Designing a minibinder against an HPt domain-containing protein

The target, from Nitritalea halalkaliphila: MYDFGYLKEITDHDQELMQQVVDEFLLLCEESTAAFSHASSAQDPALLYNFAHKIKPNLVMLGVPKSLVQEVVYLEASGKAATWTEELQARIEQVISLLQVLRRELASATL

The starting 65-residue binder: MSDKEIAEETLRLMKELGYENAYKRFKELVEQFPDKESGAYSGPIAVLMEGLKEKLKKKLKKENQ

Predicted starting complex, target first:
């Protein structure tokens, strides 16, 4: 659920730099899933917005499917508008699940 | 240095070194985050930007020697 092609082009295939970036993203994934879970239970739109906004460019950098990016855009927009619905809570859980899959795949990836 | 200043310096170095594909891709990425409130400094993109800037400065210095 990722593509290193973008990162490889940007870094000119610098494996050490690419690994540093991926390791930092694994941390961001853990932080973001925790933040999304807390935002959902506390119905905290600022927390939802902040982490959706922060992780979005990082997902693009890792070549994730546009469908996942669009789900994160939905969370970002909902947090900014403070529009809290049952649909939003279901979509937050979907994003958490997808980020957990992404984290597991990246943690086992070879650069 | 701000995220914007770091990104602009990195783009400049890519252009000077003729890294046209990297320039295009990095420019597209940078346009997706706002200035200092993007979180880029504290995340994977901050690591990328600082690492690229230093790598490209070293390459430019070698080419000029």
């Amino acid at each position: 659920m990722y593509d290193f092609g973008y990162l490889k082009e940007i870094t000119d295939h610098d494996q050490e730099l690419m690994q540093q970036v991926v390791d930092e993203f694994l941390l961001l994934c853990e932080e973001s899933t925790a933040a999304f879970s807390h935002a959902s239970s506390a119905q905290d739109p600022a927390l939802l917005y902040n982490f959706a906004h922060k992780i979005k460019p990082n997902l693009v950098m890792l070549g994730v499917p546009k469908s996942l990016v669009q789900e994160v855009v939905y969370l970002e927009a909902s947090g900014k508008a403070a529009t809290w619905t049952e649909e939003l809570q279901a979509r937050i859980e979907q994003v958490i699940s997808l980020l957990q899959v992404l984290r597991r795949e990246l943690a086992s990836a070879t650069l | 240095m701000s995220d914007k200043e770091i990104a602009e310096e990195t783009l400049r170095l890519m252009k000077e070194l003729g890294y046209e594909n990297a320039y295009k891709r990095f420019k597209e990425l940078v346009e997706q985050f706002p200035d200092k409130e993007s979180g880029a400094y504290s995340g994977p993109i901050a690591v990328l930007m600082e690492g690229l800037k230093e790598k490209l400065k070293k390459k430019l210095k070698k080419e000029n020697q």

The site was mostly helical. Target Tyr6, Ile10, Leu17, Val21, Phe25, Leu28, Pro57, Val60 and Met61 offered nonpolar surface, alongside the acids Glu9, Asp12, Asp14 and Glu24 and polar residues such as His53 and Asn58. All structures and outcomes here were predicted by computer, and none was measured. Each variant was made from, and compared with, the best binder so far, called the template.

With P44L and I45Y in the binder's third helix, predicted binding dropped sharply. Pro44 had rested against target Glu24, Phe25, Leu28 and Asn58, and Ile45 against Pro57, Asn58 and Met61. The variant found no reliable docking position, perhaps because larger side chains crowded this patch.

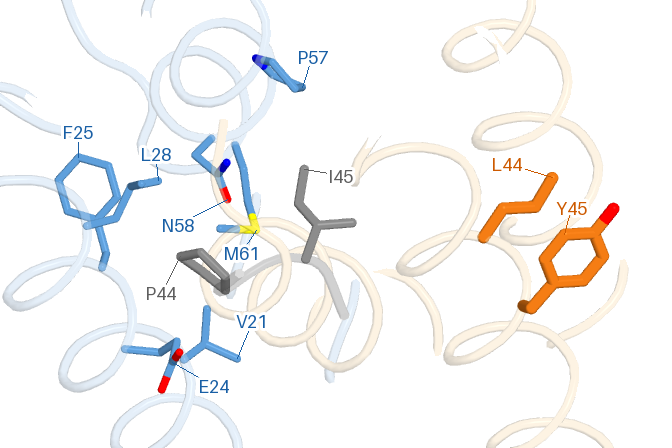
P44L and I45Y laid onto the template's pose near target Phe25, Pro57 and Asn58, with old side chains gray, new ones orange and target residues blue. These views use one predicted model apiece and draw its polar contacts as dashes; the text counts only contacts that most of the models share.

G51F with L52I, further along that helix, was a predicted loss for binding. Phe51 reached target Gln20, but Ile52 kept only Ile10, giving up leucine's contacts with Thr11 and Leu17. Binder Lys55 also lost its hydrogen bond to the target's Thr11 backbone.

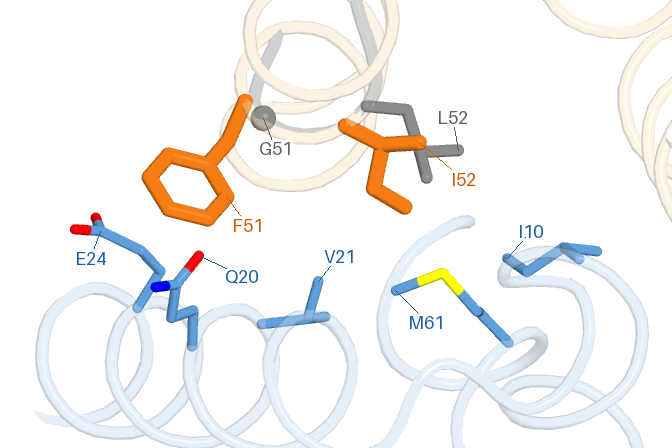
L52I and G51F near target Ile10 and Gln20, with the old binder laid onto the new pose.

Q32F, F33K and E63K made the binder stickier in the model, and this variant became the template. In the loop after the second helix, Gln32 had touched target Val60, whereas Phe32 lay against Lys56 and Pro57, whose hydrocarbon portions plausibly suited a flat ring. Position 33 traded packing on target Pro57 for a backbone hydrogen bond with His53. Lys63 made no lasting contact.

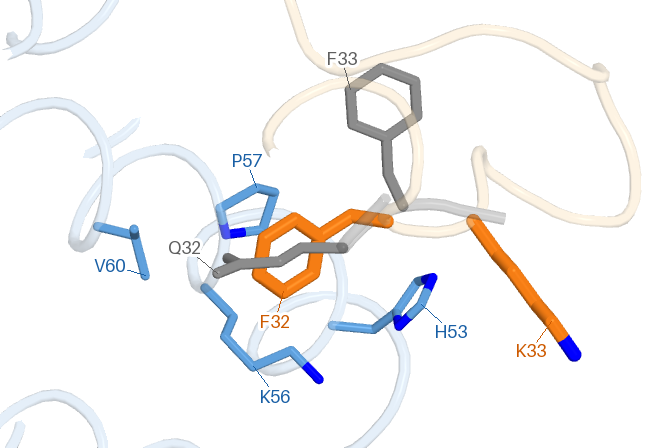
Q32F and F33K beside target His53, Lys56, Pro57 and Val60.

Given F32Y, P44R and L52K, expected binding fell steeply. No dependable complex emerged. Placing positive charges where Pro44 and Leu52 had covered largely nonpolar target surface was a likely cause, though tyrosine's effect could not be separated.

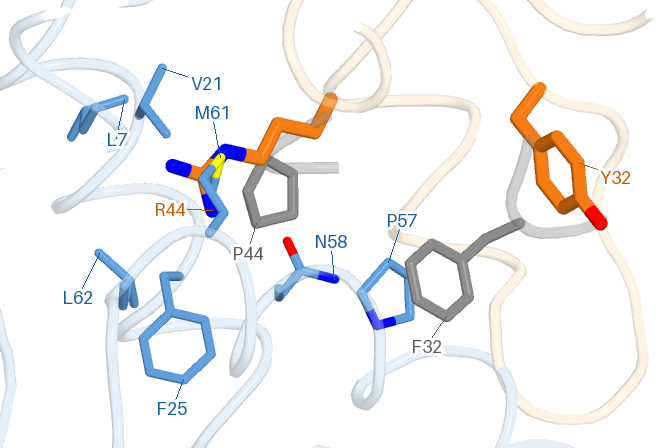
P44R and F32Y laid onto the template's pose near target Phe25, Pro57 and Met61.

T10I and E20P, in the first and second helices, were a computed gain and were carried forward. Neither position touched the target steadily, before or after. Binder Val47 regained target Val21 while binder Lys59 lost its salt bridge to Asp12, so the contacts did not explain the gain.

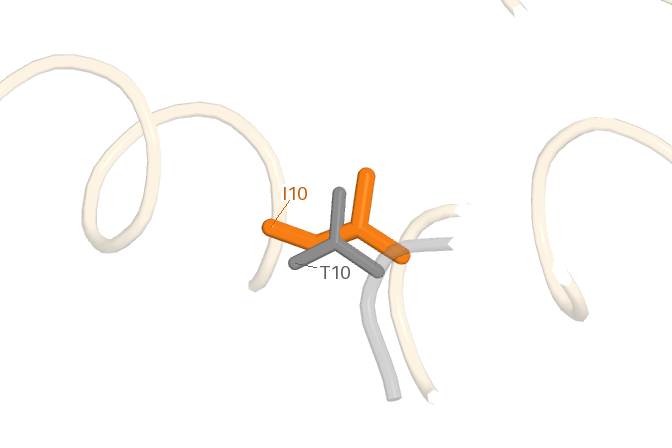
T10I, with no target residue close enough to be drawn.

R25Q and F26Q, in the second helix, left the binder far less sticky in the prediction. Arg25 had lain along target Tyr6, Glu9 and Ile10, with a salt bridge to Glu9 and a backbone hydrogen bond with Tyr6. The shorter, neutral Gln25 kept only the packing on Tyr6. Gln26 moved closer to target Ile10, apparently too little compensation.

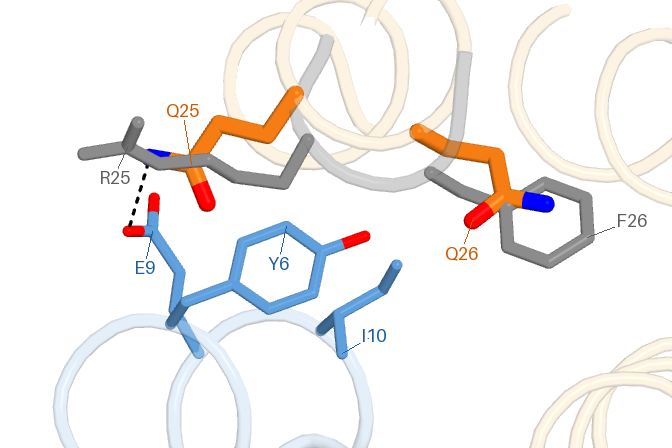
R25Q and F26Q beside target Tyr6, Glu9 and Ile10.

Modelled binding sank a long way with A22N, S42E and G51M. Asn22 added a hydrogen bond to the target's Glu9 backbone, and Met51 reached Leu17 and Gln20. However, the loop residue Ser42 had touched target Lys54 and hydrogen-bonded to Asn58, and Glu42 did neither. The new contacts seemed not to repay that loss.

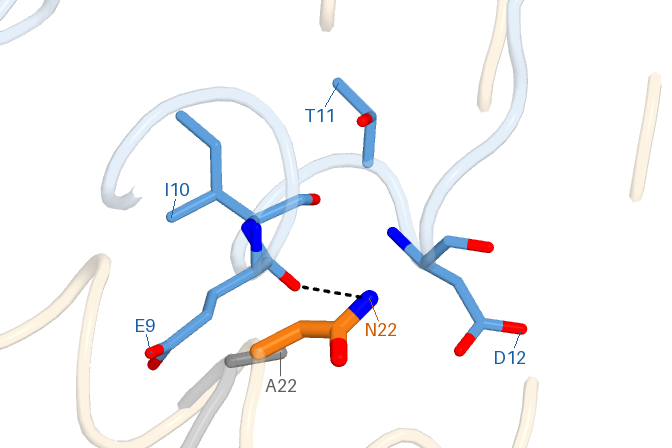
A22N near target Glu9, Ile10, Thr11 and Asp12.

R25N with L48T amounted to a large predicted loss. Asn25 could not form the salt bridge to target Glu9. Leu48, in the third helix, had covered target Ile10 and Val21, whereas the small, polar Thr48 hydrogen-bonded to Asn58 as the binder shifted. Losing both charge pairing and nonpolar cover probably loosened the fit.

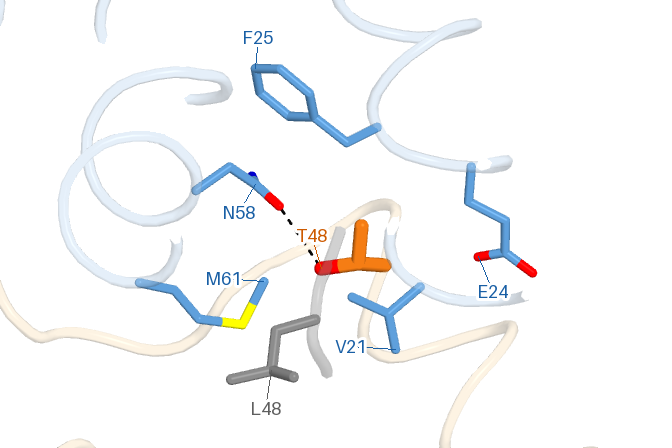
L48T near target Val21, Phe25 and Asn58, with the old binder laid onto the new pose.

M14L, L29F and F32L rendered the binder much less sticky, as computed. Position 14 still only grazed target Ile10. Phe29, in the second helix, kept target Met61 but exchanged Pro57 for Tyr6, and Leu32 merely brushed Val60 where phenylalanine had spanned Lys56, Pro57 and Val60. Uncovering target Pro57 may have been costly.

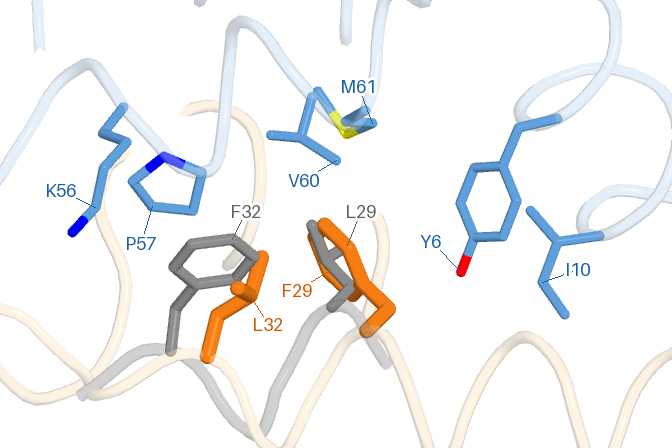
L29F and F32L near target Tyr6, Pro57, Val60 and Met61.

With V47F and G51F, predicted binding declined steeply. Val47 had fitted among target Gln20, Val21 and Glu24, but Phe47 kept only Gln20. Phe51 met target Leu17, while binder Leu52 lost both Leu17 and Ile10, suggesting that the rings propped the third helix away.

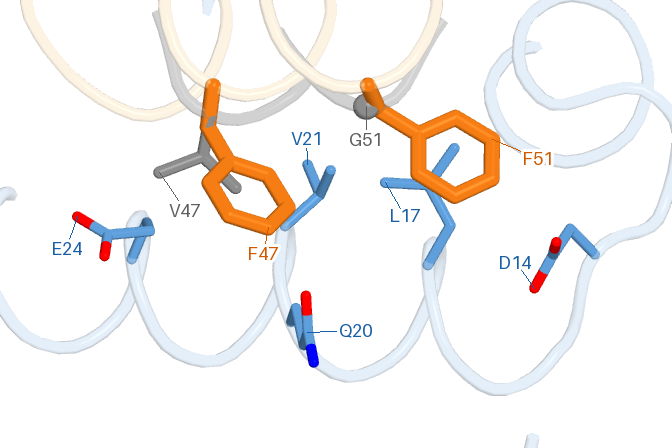
V47F and G51F beside target Leu17, Gln20, Val21 and Glu24.

F26A, F32L and K55F were a heavy loss in the model. Ala26 packed against target Ile10, and Leu32 held Pro57 and Val60 but missed Lys56. Phe55 touched target Asp12 but could supply neither lysine's salt bridge to Asp14 nor its hydrogen bond to Thr11, a poor chemical match for this acidic loop.

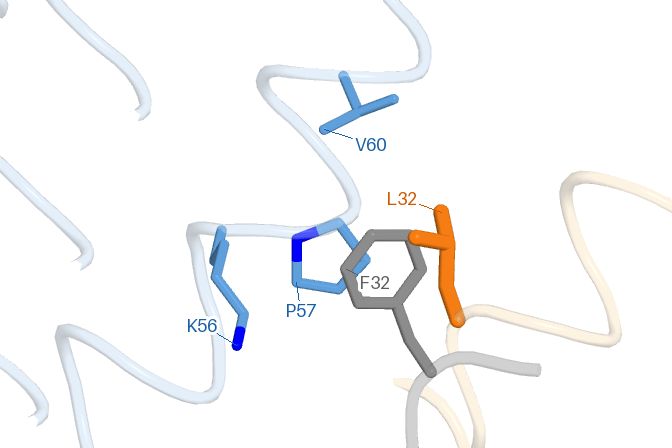
F32L beside target Lys56, Pro57 and Val60.

I6K, Y19M and E31S made the binder stickier by prediction, and the variant became the template. Positions 6 and 31 had no steady target contact, but the flexible loop residue Met19 settled against target Asp12, which tyrosine had only skimmed. Binder Phe26 and Leu29 also closed onto target Ile10. The swaps may have helped the second helix seat itself, though none was tested alone.

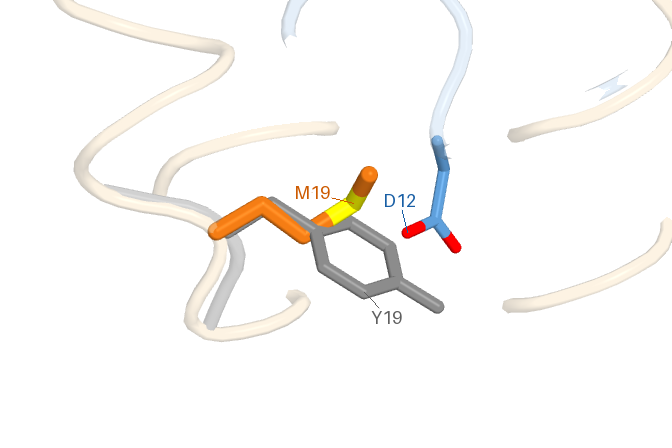
Y19M beside target Asp12.

Expected binding plunged with M14L, P44Q and G51M. Met14 and Gly51 had hardly met the target, whereas Pro44 had been nestled against target Phe25 and Leu28. As with both earlier replacements of this proline, no credible pose emerged, which pointed to a need for its compact ring.

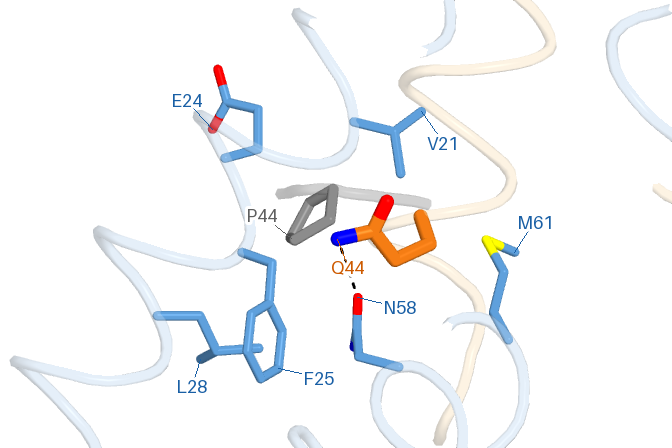
P44Q near target Glu24, Phe25, Leu28 and Asn58.

R25Y, L29S and L52F counted as a large computed loss. Tyr25 touched target Tyr6 and Glu9 without a salt bridge. Ser29 hydrogen-bonded to target Tyr6 but abandoned leucine's cover of Ile10, Pro57 and Met61. Phe52 kept target Ile10 and Leu17 and added Thr11, yet the binder docked differently, perhaps because its second helix had lost its grip.

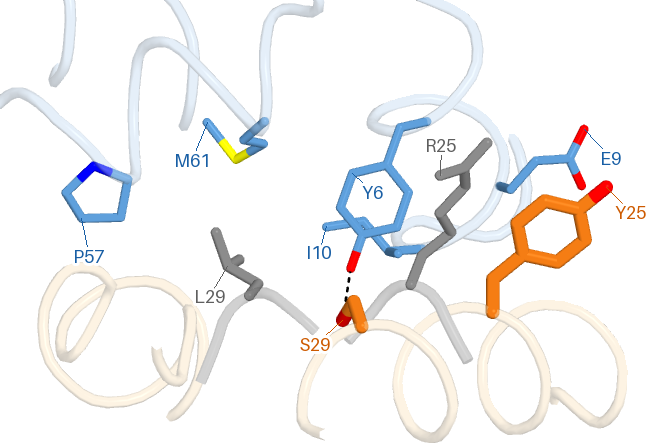
R25Y and L29S near target Tyr6, Glu9, Ile10, Pro57 and Met61.

F26I and G43R left the binder about as sticky as before in the model, so the template stayed. Ile26 preserved the contact with target Ile10, and Arg43, at the start of the third helix, formed a salt bridge to Glu24. Binder Met19 and Ala22 lost their target contacts, possibly cancelling any benefit.

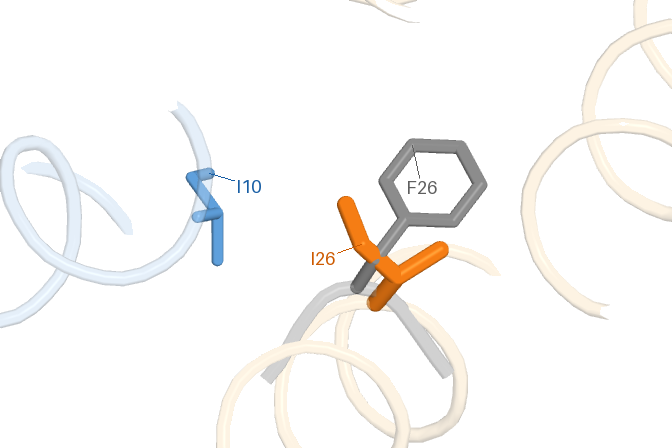
F26I beside target Ile10.

Given F32W and G43I, predicted binding dropped. Trp32 touched the same target residues as phenylalanine, and Ile43 added packing on Glu24. Elsewhere, binder Leu29 lost target Ile10 and binder Val47 lost Val21, so the added bulk may have disturbed neighboring packing.

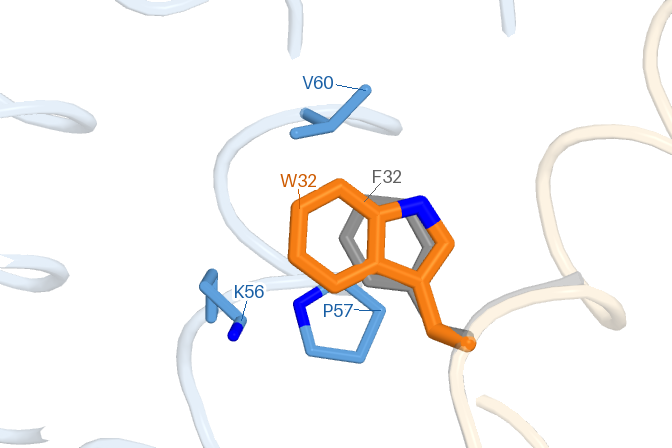
F32W beside target Lys56, Pro57 and Val60.

M14L, G51L and L52K were a loss for modelled binding. Leu14 made no stable contact, and Leu51 packed against target Leu17. Lys52 only skimmed target Ile10 and Leu17, which leucine had covered, and its charge presumably suited them poorly.

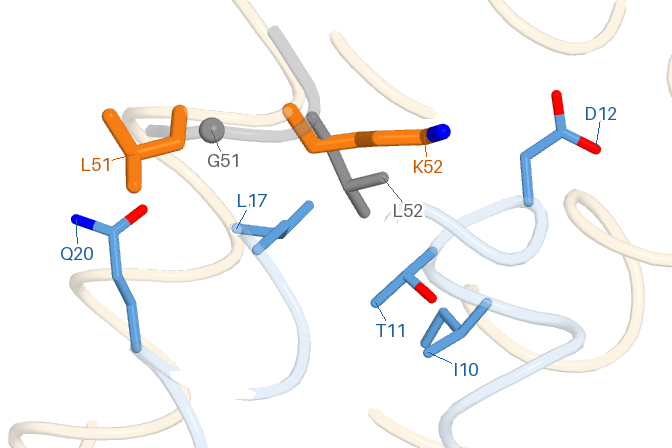
L52K and G51L near target Ile10, Thr11, Asp12 and Leu17.

R25W, F32V and K55T made the binder far less sticky in the prediction. Trp25 retained packing on target Tyr6, Glu9 and Ile10 but lost the salt bridge. Val32 reached only target Pro57, and Thr55 replaced the salt bridge to Asp14 with a hydrogen bond. Packing and neutral bonds apparently could not stand in for paired charges.

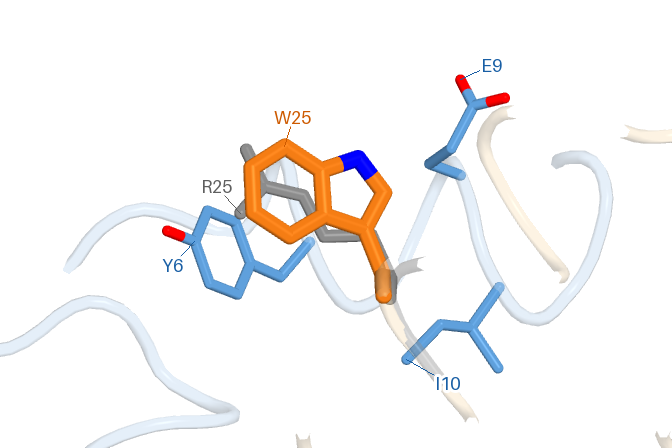
R25W beside target Tyr6, Glu9 and Ile10.

The best design carried I6K, T10I, Y19M, E20P, E31S, Q32F, F33K and E63K, and was predicted to bind far better than the start, with a confidently modelled interface.

Its sequence: MSDKEKAEEILRLMKELGMPNAYKRFKELVSFKPDKESGAYSGPIAVLMEGLKEKLKKKLKKKNQ

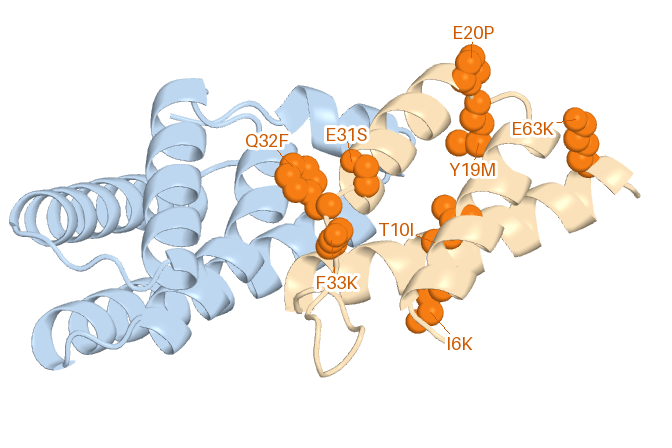
The final complex, with the target pale blue, the binder pale orange and side chains that differ from the start as orange spheres.

Because swaps always came in groups, preferences at single positions remained inferences. The predictions favored a closely fitted nonpolar center on the binder: compact Pro44 against target Phe25 and Leu28, Ile45 against Pro57, Val47 against Val21, and leucines at 29, 48 and 52 around Ile10. They favored phenylalanine at 32 over target Lys56, Pro57 and Val60, and a small hydrogen-bonding serine at 42 for Asn58. Along the acidic edge they favored long, positive side chains, with binder Arg25 meeting target Glu9 and binder Lys55 meeting Asp14.

The predictions argued against replacing binder Pro44, enlarging Gly51, removing the charge at 25 or 55, or putting polar side chains in place of the central leucines. Extra contacts often came at the cost of existing ones, so this target appeared to reward fit and matched charge more than bulk.